# Substitutions in a minibinder against a bacterial PIN-family toxin

The target is a putative toxin component of a bacterial toxin-antitoxin system, from the PIN family.

Target sequence: MKIVLDTNVLISSILIEGSITDIALTKAEKYHDILCSDKIYGELVKALMLPKFDKYISRYRRKKFMESFENRATFVKVEEVINACRDPKDNMFLELAVSAKADLIITGDKDLLELNPFRGTQIISPKEFIEQI

Starting minibinder: SAAEIVKRALDEVYEKVRELKDPELMEAWRAAREAERAGRVEEAIDKLKHLHRRLQVFVLEYGDELADKIVEIVQRAIEAADRQAQ

Folding the sequences together gives this model.
């Protein structure tokens, strides 16, 4: 399946080995096609630069994560403009999903989850993804 | 044109990228330049996007202020070039 991952799911997977988000990312990498856009990639880098992560994740591990993610993900040119989310920063996940005809968006964000389904894309939690896909 | 946008961005950042003294960044810059000079505009934009991602990882690893300025220049160029190619 073609899958879009919320940046918070990706960050959480780095922070906590064995977490629900770590298991979800592993399953997505092993069995599915993870999608990304240049906008999402840049926002993920910015999020990982936040000082609050300095005592949990070395700069080297953040670099290695981003390099591995870029190598595993399929980058898609976003051609859609969408203004459906309460937080405008979250629109980028819908824009990627519609542009790529993604099957799933995986998120813990209740505002995104309540938009399920969005133009043929299912929006589900990491727990639902693990249990049902 | 998208070709002119890419050309100007590569000209603007050449010395700055060279100052970072990173062979992989310099090779990424050269790959974009080669595609641009050959008239392969879509490839040049893709190579510029690759350079952009490598620079962002460089900033993530080193916190380099010069690299951060290059990231902003390249980002604006990519956005403008993508609009022209549509």

All structures and effects described here came from a computational model and remain unverified predictions.

## 1. Leu60Asp/Gln86Tyr

Variant Leu60Asp/Gln86Tyr behaved as a compromised binder in the model, which could not place it reliably on the target. Leu60, on binder helix 3, had rested against target Leu48, Met49, Arg62 and Met66 and made a backbone hydrogen bond with target Arg59. The binder's terminal Gln86 had only grazed target Lys77. Putting a carboxylate into a largely hydrophobic patch was the likelier problem, although the substitutions were not separated. The starting design remained the parent sequence.

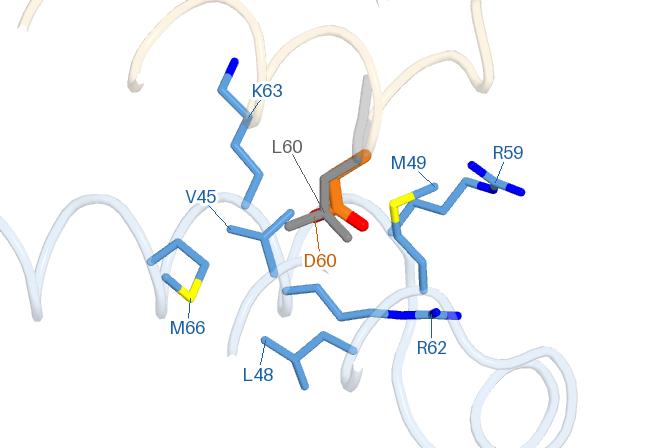
Leu60Asp laid onto the earlier pose near target Leu48, Met49, Arg62 and Met66, with the old side chain gray, the new one orange and target residues blue. Only one of the repeated predictions is pictured each time, with dashes for its possible hydrogen bonds; the text follows the consensus of the predictions, so the two can differ.

## 2. Gly63Leu

The predicted binding call for Gly63Leu was a loss, and it was not kept. Gly63 sat in the loop after binder helix 3, just brushing target Arg59, and the variant had no dependable bound position. Glycine can adopt backbone angles that are unfavorable for leucine, so the substitution may have strained the turn.

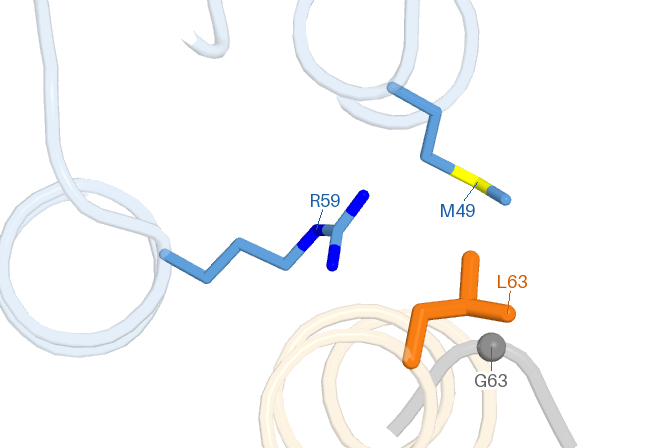
Gly63Leu with target Met49 and Arg59.

## 3. Glu61Tyr

Adding Glu61Tyr to the binder was predicted to make binding much tighter. Glu61, on helix 3, had lain against target Lys63 and formed a salt bridge with it. Tyrosine gave up the charge pair but contacted target Arg59, Tyr60 and Lys63, with a backbone hydrogen bond to Arg59. Elsewhere, binder His50 gained a hydrogen bond to target Glu70.

Arginine and lysine have long aliphatic stems that can pack against a ring, so tyrosine probably covered this basic patch better than glutamate had. This variant became the parent sequence.

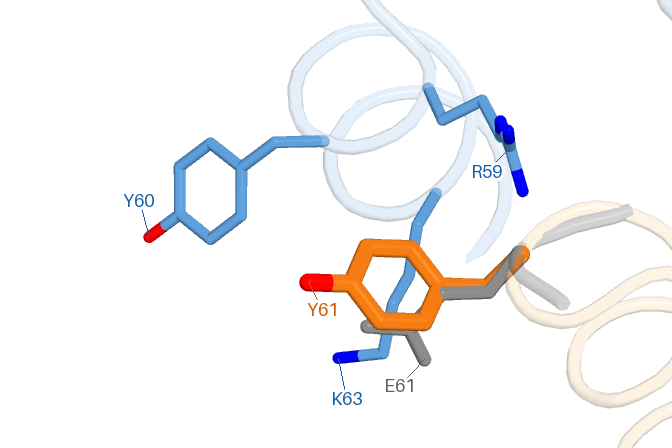
Glu61Tyr with target Arg59, Tyr60 and Lys63.

## 4. Arg53Ile/Leu60Phe/Tyr61Ala/Asp82Asn

The binder bearing Arg53Ile/Leu60Phe/Tyr61Ala/Asp82Asn underperformed the parent sequence in the prediction and was dropped. Arg53, on helix 3, had bridged to target Asp38 and Glu70 while lying against target Tyr41 and Phe75. Isoleucine offered only nonpolar contact with target Tyr41 and Val45. Phe60 traded target Leu48 for Arg59 and Met66, Ala61 retained only target Lys63, and Asn82 on helix 4 let go of target Lys77.

The whole binder also shifted. Its Asp22 paired with target Lys63, but Asp22 and Asp46 came near the like charges of target Glu67 and Asp38, respectively. The salt bridge from binder Lys49 to target Asp38 disappeared, as did binder Gln56's contact with target Val45. No single substitution could be blamed.

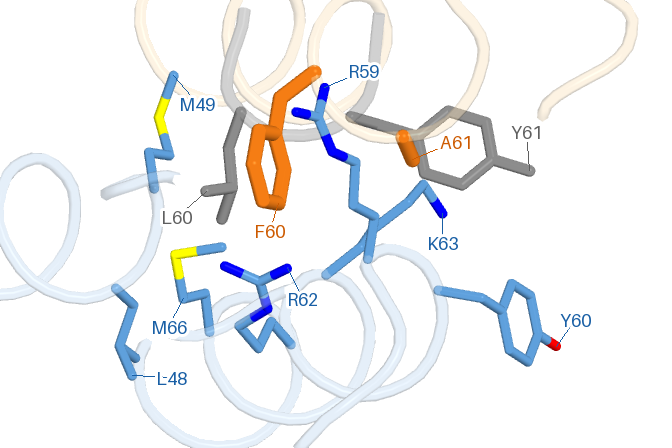
Leu60Phe and Tyr61Ala with target Leu48, Met49, Arg59, Tyr60, Arg62, Lys63 and Met66.

## 5. Arg8Glu/His50Tyr/Arg54Gly/Tyr61Glu

Given Arg8Glu/His50Tyr/Arg54Gly/Tyr61Glu, the binder was expected to bind far worse, and the model found no convincing complex. Arg8, on helix 1, had made no lasting contact. On helix 3, however, His50 had hydrogen-bonded to target Glu70, Arg54 had paired with target Glu67, and Tyr61 had covered target Arg59, Tyr60 and Lys63. Reversing the favorable tyrosine substitution probably contributed, and glycine may also have loosened the helix. None of these was kept.

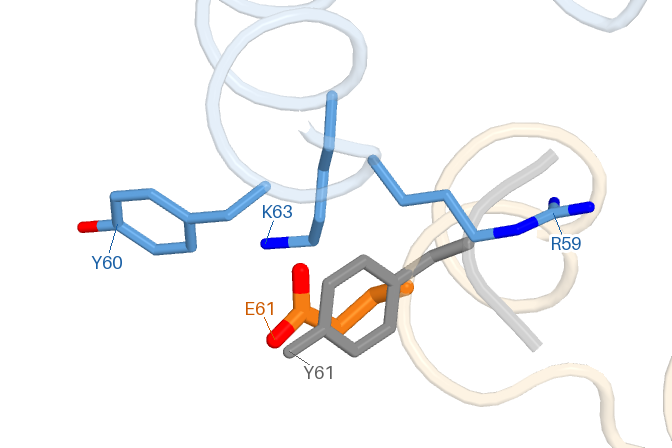
Tyr61Glu with target Arg59, Tyr60 and Lys63.

## 6. Gln75His/Asp82Glu

Variant Gln75His/Asp82Glu behaved as an improved binder in the model and became the parent sequence. Both positions lay on helix 4. Position 75 stayed clear of the target, and Glu82 touched target Lys77 more lightly than aspartate had. Binder Val57 did gain packing against target Tyr41. Glutamate suits a helix better than aspartate, which may have helped, but the local contacts did not explain the gain.

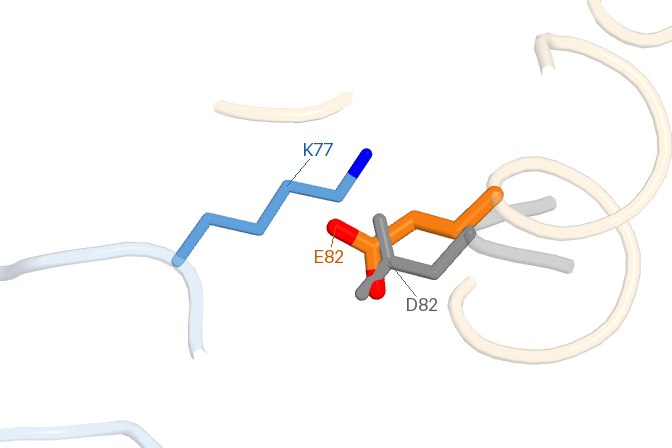
Asp82Glu with target Lys77.

## 7. Tyr62His

The computed binding call for Tyr62His was a gain, and it was carried forward. Neither side chain at this helix 3 position held a persistent contact with the target, and binder Lys49 even lost its salt bridge to target Asp38. The contacts offered no explanation for the improvement.

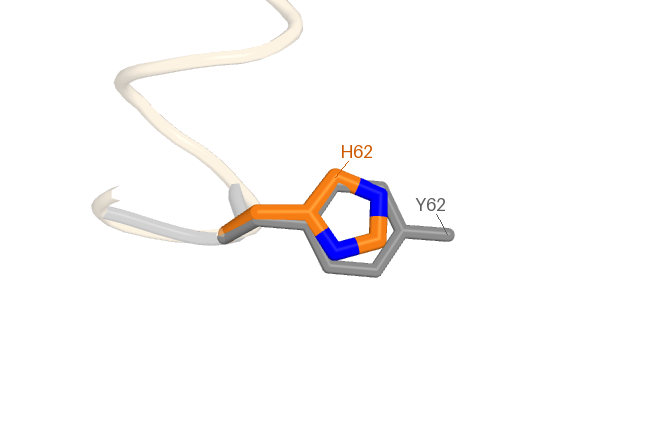
Tyr62His, with no target residue close enough to be drawn.

## 8. Gly63Leu/Ala80Gly

Adding Gly63Leu/Ala80Gly was predicted to make binding much weaker, so the parent sequence stood. Leu63 packed against target Arg59, which glycine had only skimmed, while position 80 on helix 4 remained out of contact. The added packing may have been outweighed by strain in the loop, since Gly63Leu had also fared poorly alone. Glycine within helix 4 could have cost further stability.

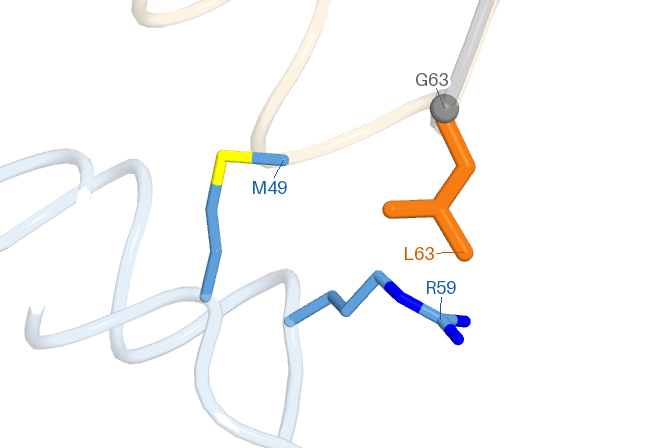
Gly63Leu with target Met49 and Arg59.

## 9. Arg54Ile

The binder bearing Arg54Ile fell far below the parent sequence in predicted binding and was discarded. Arg54 had formed salt bridges with target Glu67 and Glu70, whereas isoleucine scarcely reached Glu70. A hydrophobic, beta-branched side chain was probably a poor neighbor for this acidic surface, and the lost positive charge may have mattered too.

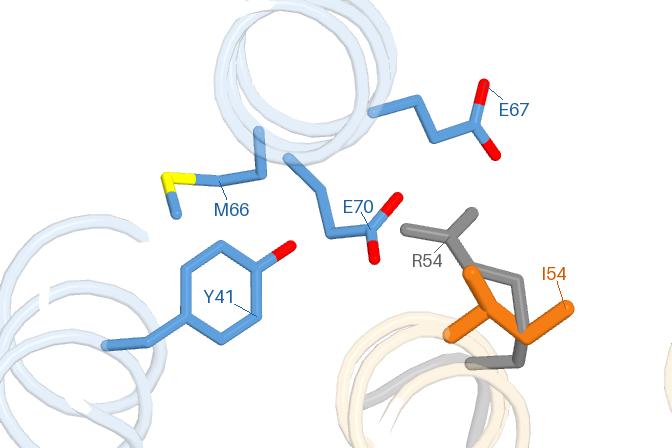
Arg54Ile with target Tyr41, Met66, Glu67 and Glu70.

## 10. Lys49Met

Given Lys49Met, the binder was expected to bind the target much worse, and lysine was retained. Lys49, on helix 3, had lain against target Asp38. Methionine made only glancing contact with target Asp38 and Lys77, and a new salt bridge from binder Asp46 to target Lys77 did not compensate. Because methionine is similar in length but neutral, the result suggested that positive charge near Asp38 helped even without a steady salt bridge.

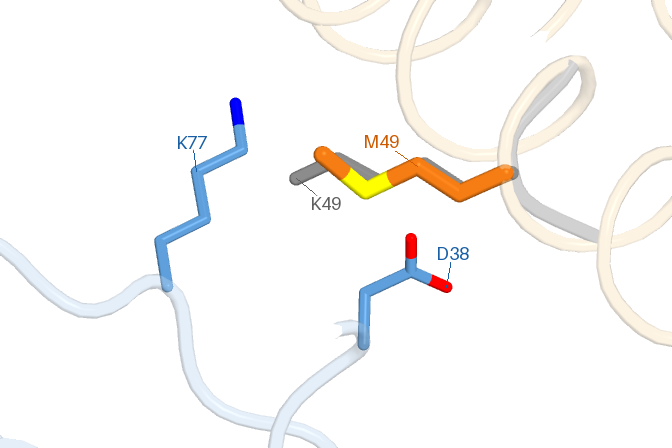
Lys49Met with target Asp38 and Lys77.

## 11. Arg37Gly/Asp46Thr/Arg54Lys/Gln84Glu

Variant Arg37Gly/Asp46Thr/Arg54Lys/Gln84Glu behaved as an improved binder in the prediction, and all four substitutions entered the parent sequence. Positions 37, 46 and 84, on helices 2, 3 and 4, had no regular target contact before or after. Lys54 gave up arginine's salt bridges to target Glu67 and Glu70 without replacing them.

Those bridges therefore appeared dispensable in this background. Unlike isoleucine, lysine kept a flexible, positive side chain near the acidic surface. The contacts did not account for the gain, and no substitution could be credited individually.

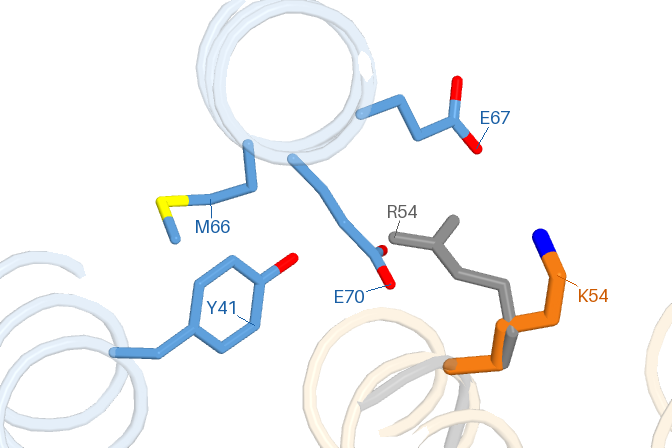
Arg54Lys with target Tyr41, Met66, Glu67 and Glu70.

## 12. Tyr61Arg

The predicted binding call for Tyr61Arg was a large loss, with no trustworthy placement on the target. Tyrosine had been nestled against target Arg59, Tyr60 and Lys63. Arginine removed the ring and brought a positive charge to an already basic patch, where repulsion was plausible. The parent sequence was unchanged.

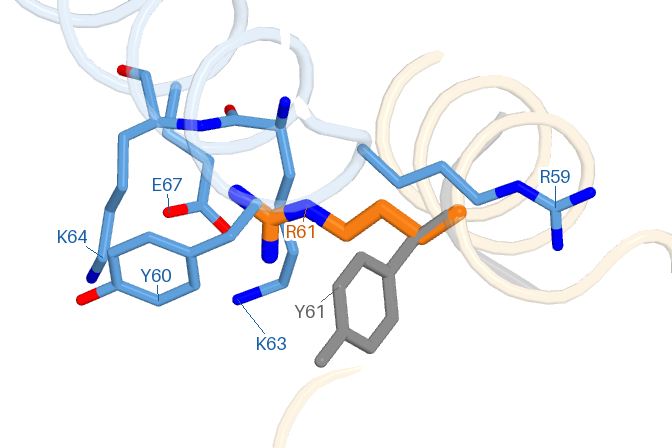
Tyr61Arg laid onto the earlier pose, with target Arg59, Tyr60, Lys63, Lys64 and Glu67.

## 13. Tyr61Trp

Adding Tyr61Trp was predicted to weaken binding greatly, and it was not kept. Tryptophan contacted target Arg59, Tyr60 and Lys63 just as tyrosine had, so the contacts alone did not explain the drop. The larger ring may have fitted less well, or the tyrosine hydroxyl may have been missed. Aromatic character was apparently not enough.

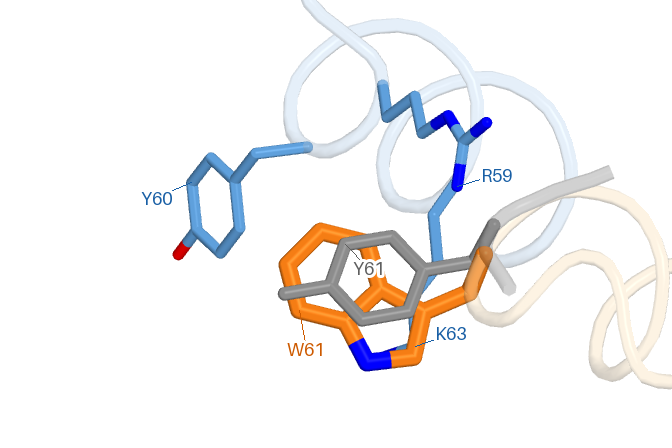
Tyr61Trp with target Arg59, Tyr60 and Lys63.

## 14. His50Lys/Tyr61His/His62Tyr/Ile70Ala

The binder bearing His50Lys/Tyr61His/His62Tyr/Ile70Ala underperformed the parent sequence in the model and was set aside. Lys50, like histidine before it, only brushed target Glu70. His61 kept tyrosine's partners, target Arg59, Tyr60 and Lys63, and hydrogen-bonded to the Arg59 backbone. Tyr62 lost histidine's faint contact with that arginine, and binder position 70 on helix 4 stayed away from the target.

The smaller ring at 61, the reversal of the favorable Tyr62His, or poorer internal packing from Ala70 could each have contributed.

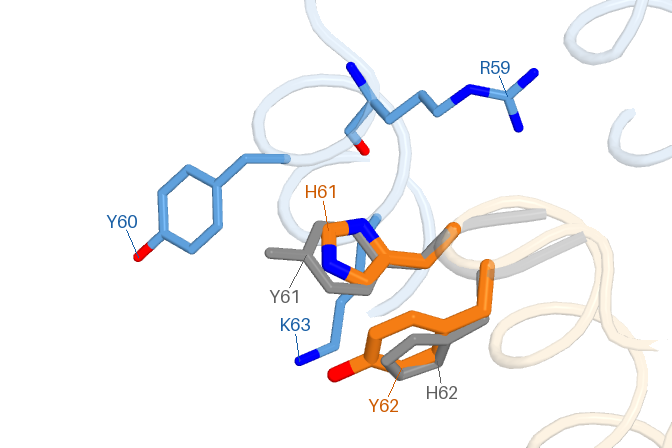
Tyr61His and His62Tyr with target Arg59, Tyr60 and Lys63.

## 15. Tyr61Met

Given Tyr61Met, the binder was expected to bind far worse, so tyrosine stayed. Methionine still reached target Arg59, Tyr60 and Lys63, and binder Lys49 even recovered its salt bridge with target Asp38. A flexible thioether probably could not reproduce the broad, flat surface of tyrosine, despite having the same neighbors.

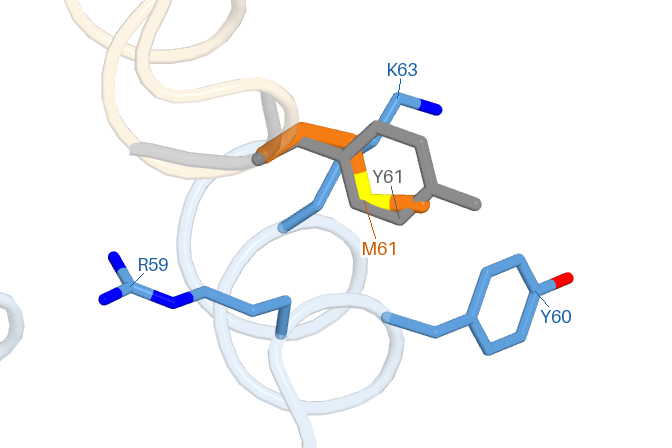
Tyr61Met with target Arg59, Tyr60 and Lys63.

## 16. Gly37Arg/Lys49Arg/Tyr61Met/Glu72Pro

Variant Gly37Arg/Lys49Arg/Tyr61Met/Glu72Pro behaved as a severely compromised binder in the prediction and was not adopted. Arg49 added a salt bridge to lysine's packing against target Asp38, and Met61 again kept target Arg59, Tyr60 and Lys63. Positions 37 and 72 remained off the interface. Tyr61Met had been very unfavorable alone, and proline probably disturbed helix 4, so the variant said little about Arg49 itself.

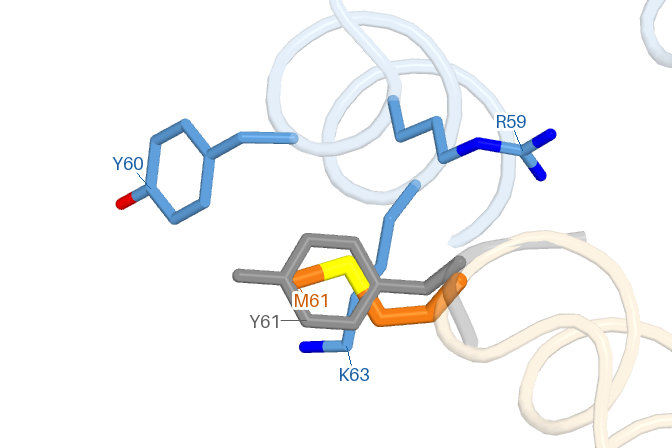
Tyr61Met with target Arg59, Tyr60 and Lys63.

## 17. Leu60Ile

The computed binding call for Leu60Ile was a large loss, and the model could not settle on a bound arrangement. Leucine had fitted against target Leu48, Met49 and Arg62. Isoleucine is equally large and similarly hydrophobic but branches closer to the backbone, which suggested that this site depended on shape as well as hydrophobicity. Leucine was retained.

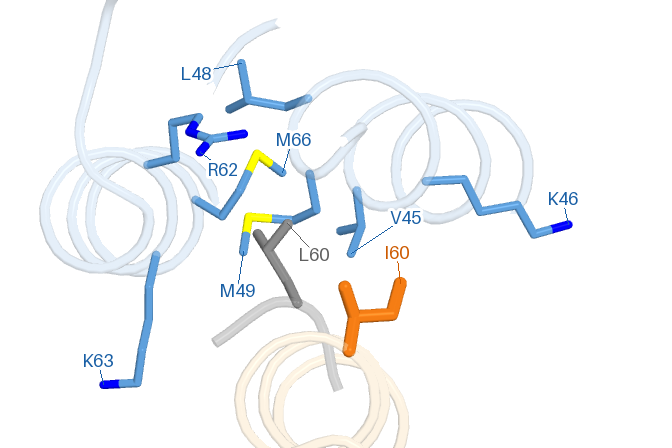
Leu60Ile with target Val45, Leu48, Met49, Arg62 and Met66.

## The best design and what the target favored

The best design was variant 11, carrying Arg37Gly/Asp46Thr/Arg54Lys/Glu61Tyr/Tyr62His/Gln75His/Asp82Glu/Gln84Glu relative to the start. It was predicted to bind far better than the starting design, with a confidently modelled interface.

Final sequence: SAAEIVKRALDEVYEKVRELKDPELMEAWRAAREAEGAGRVEEAITKLKHLHRKLQVFVLYHGDELADKIVEIVHRAIEAAEREAQ

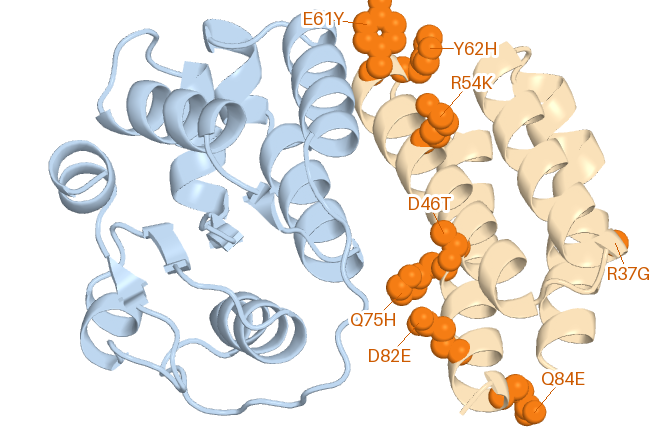
The final complex, with the target pale blue, the binder pale orange and side chains that differ from the start as orange spheres.

The predictions favored an interface carried by binder helix 3. At one end, they preferred leucine at 60 against target Leu48, Met49 and Arg62, and tyrosine at 61 against target Arg59, Tyr60 and Lys63. Glu61Tyr was the largest single step. Binder Gln56 on target Val45, Val57 on target Tyr41 and Lys63, and Val59 on target Met49 filled out the packing, though these were never varied.

Toward the target's acidic side, the predictions favored positive side chains: Lys49 beside target Asp38, and lysine or arginine at 54. Binder Arg53 bridged to target Asp38 and Glu70 and lay against target Tyr41 and Phe75, although it was only ever replaced alongside other residues. Binder Glu24 remained near the like charge of target Glu67, an untested possible weakness.

The predictions argued against hydrophobic replacements at 49 and 54, isoleucine or probably a charge at 60, and leucine in place of the loop's Gly63. At 61, they disfavored glutamate and arginine, and even tryptophan and methionine, which touched the same target residues as tyrosine.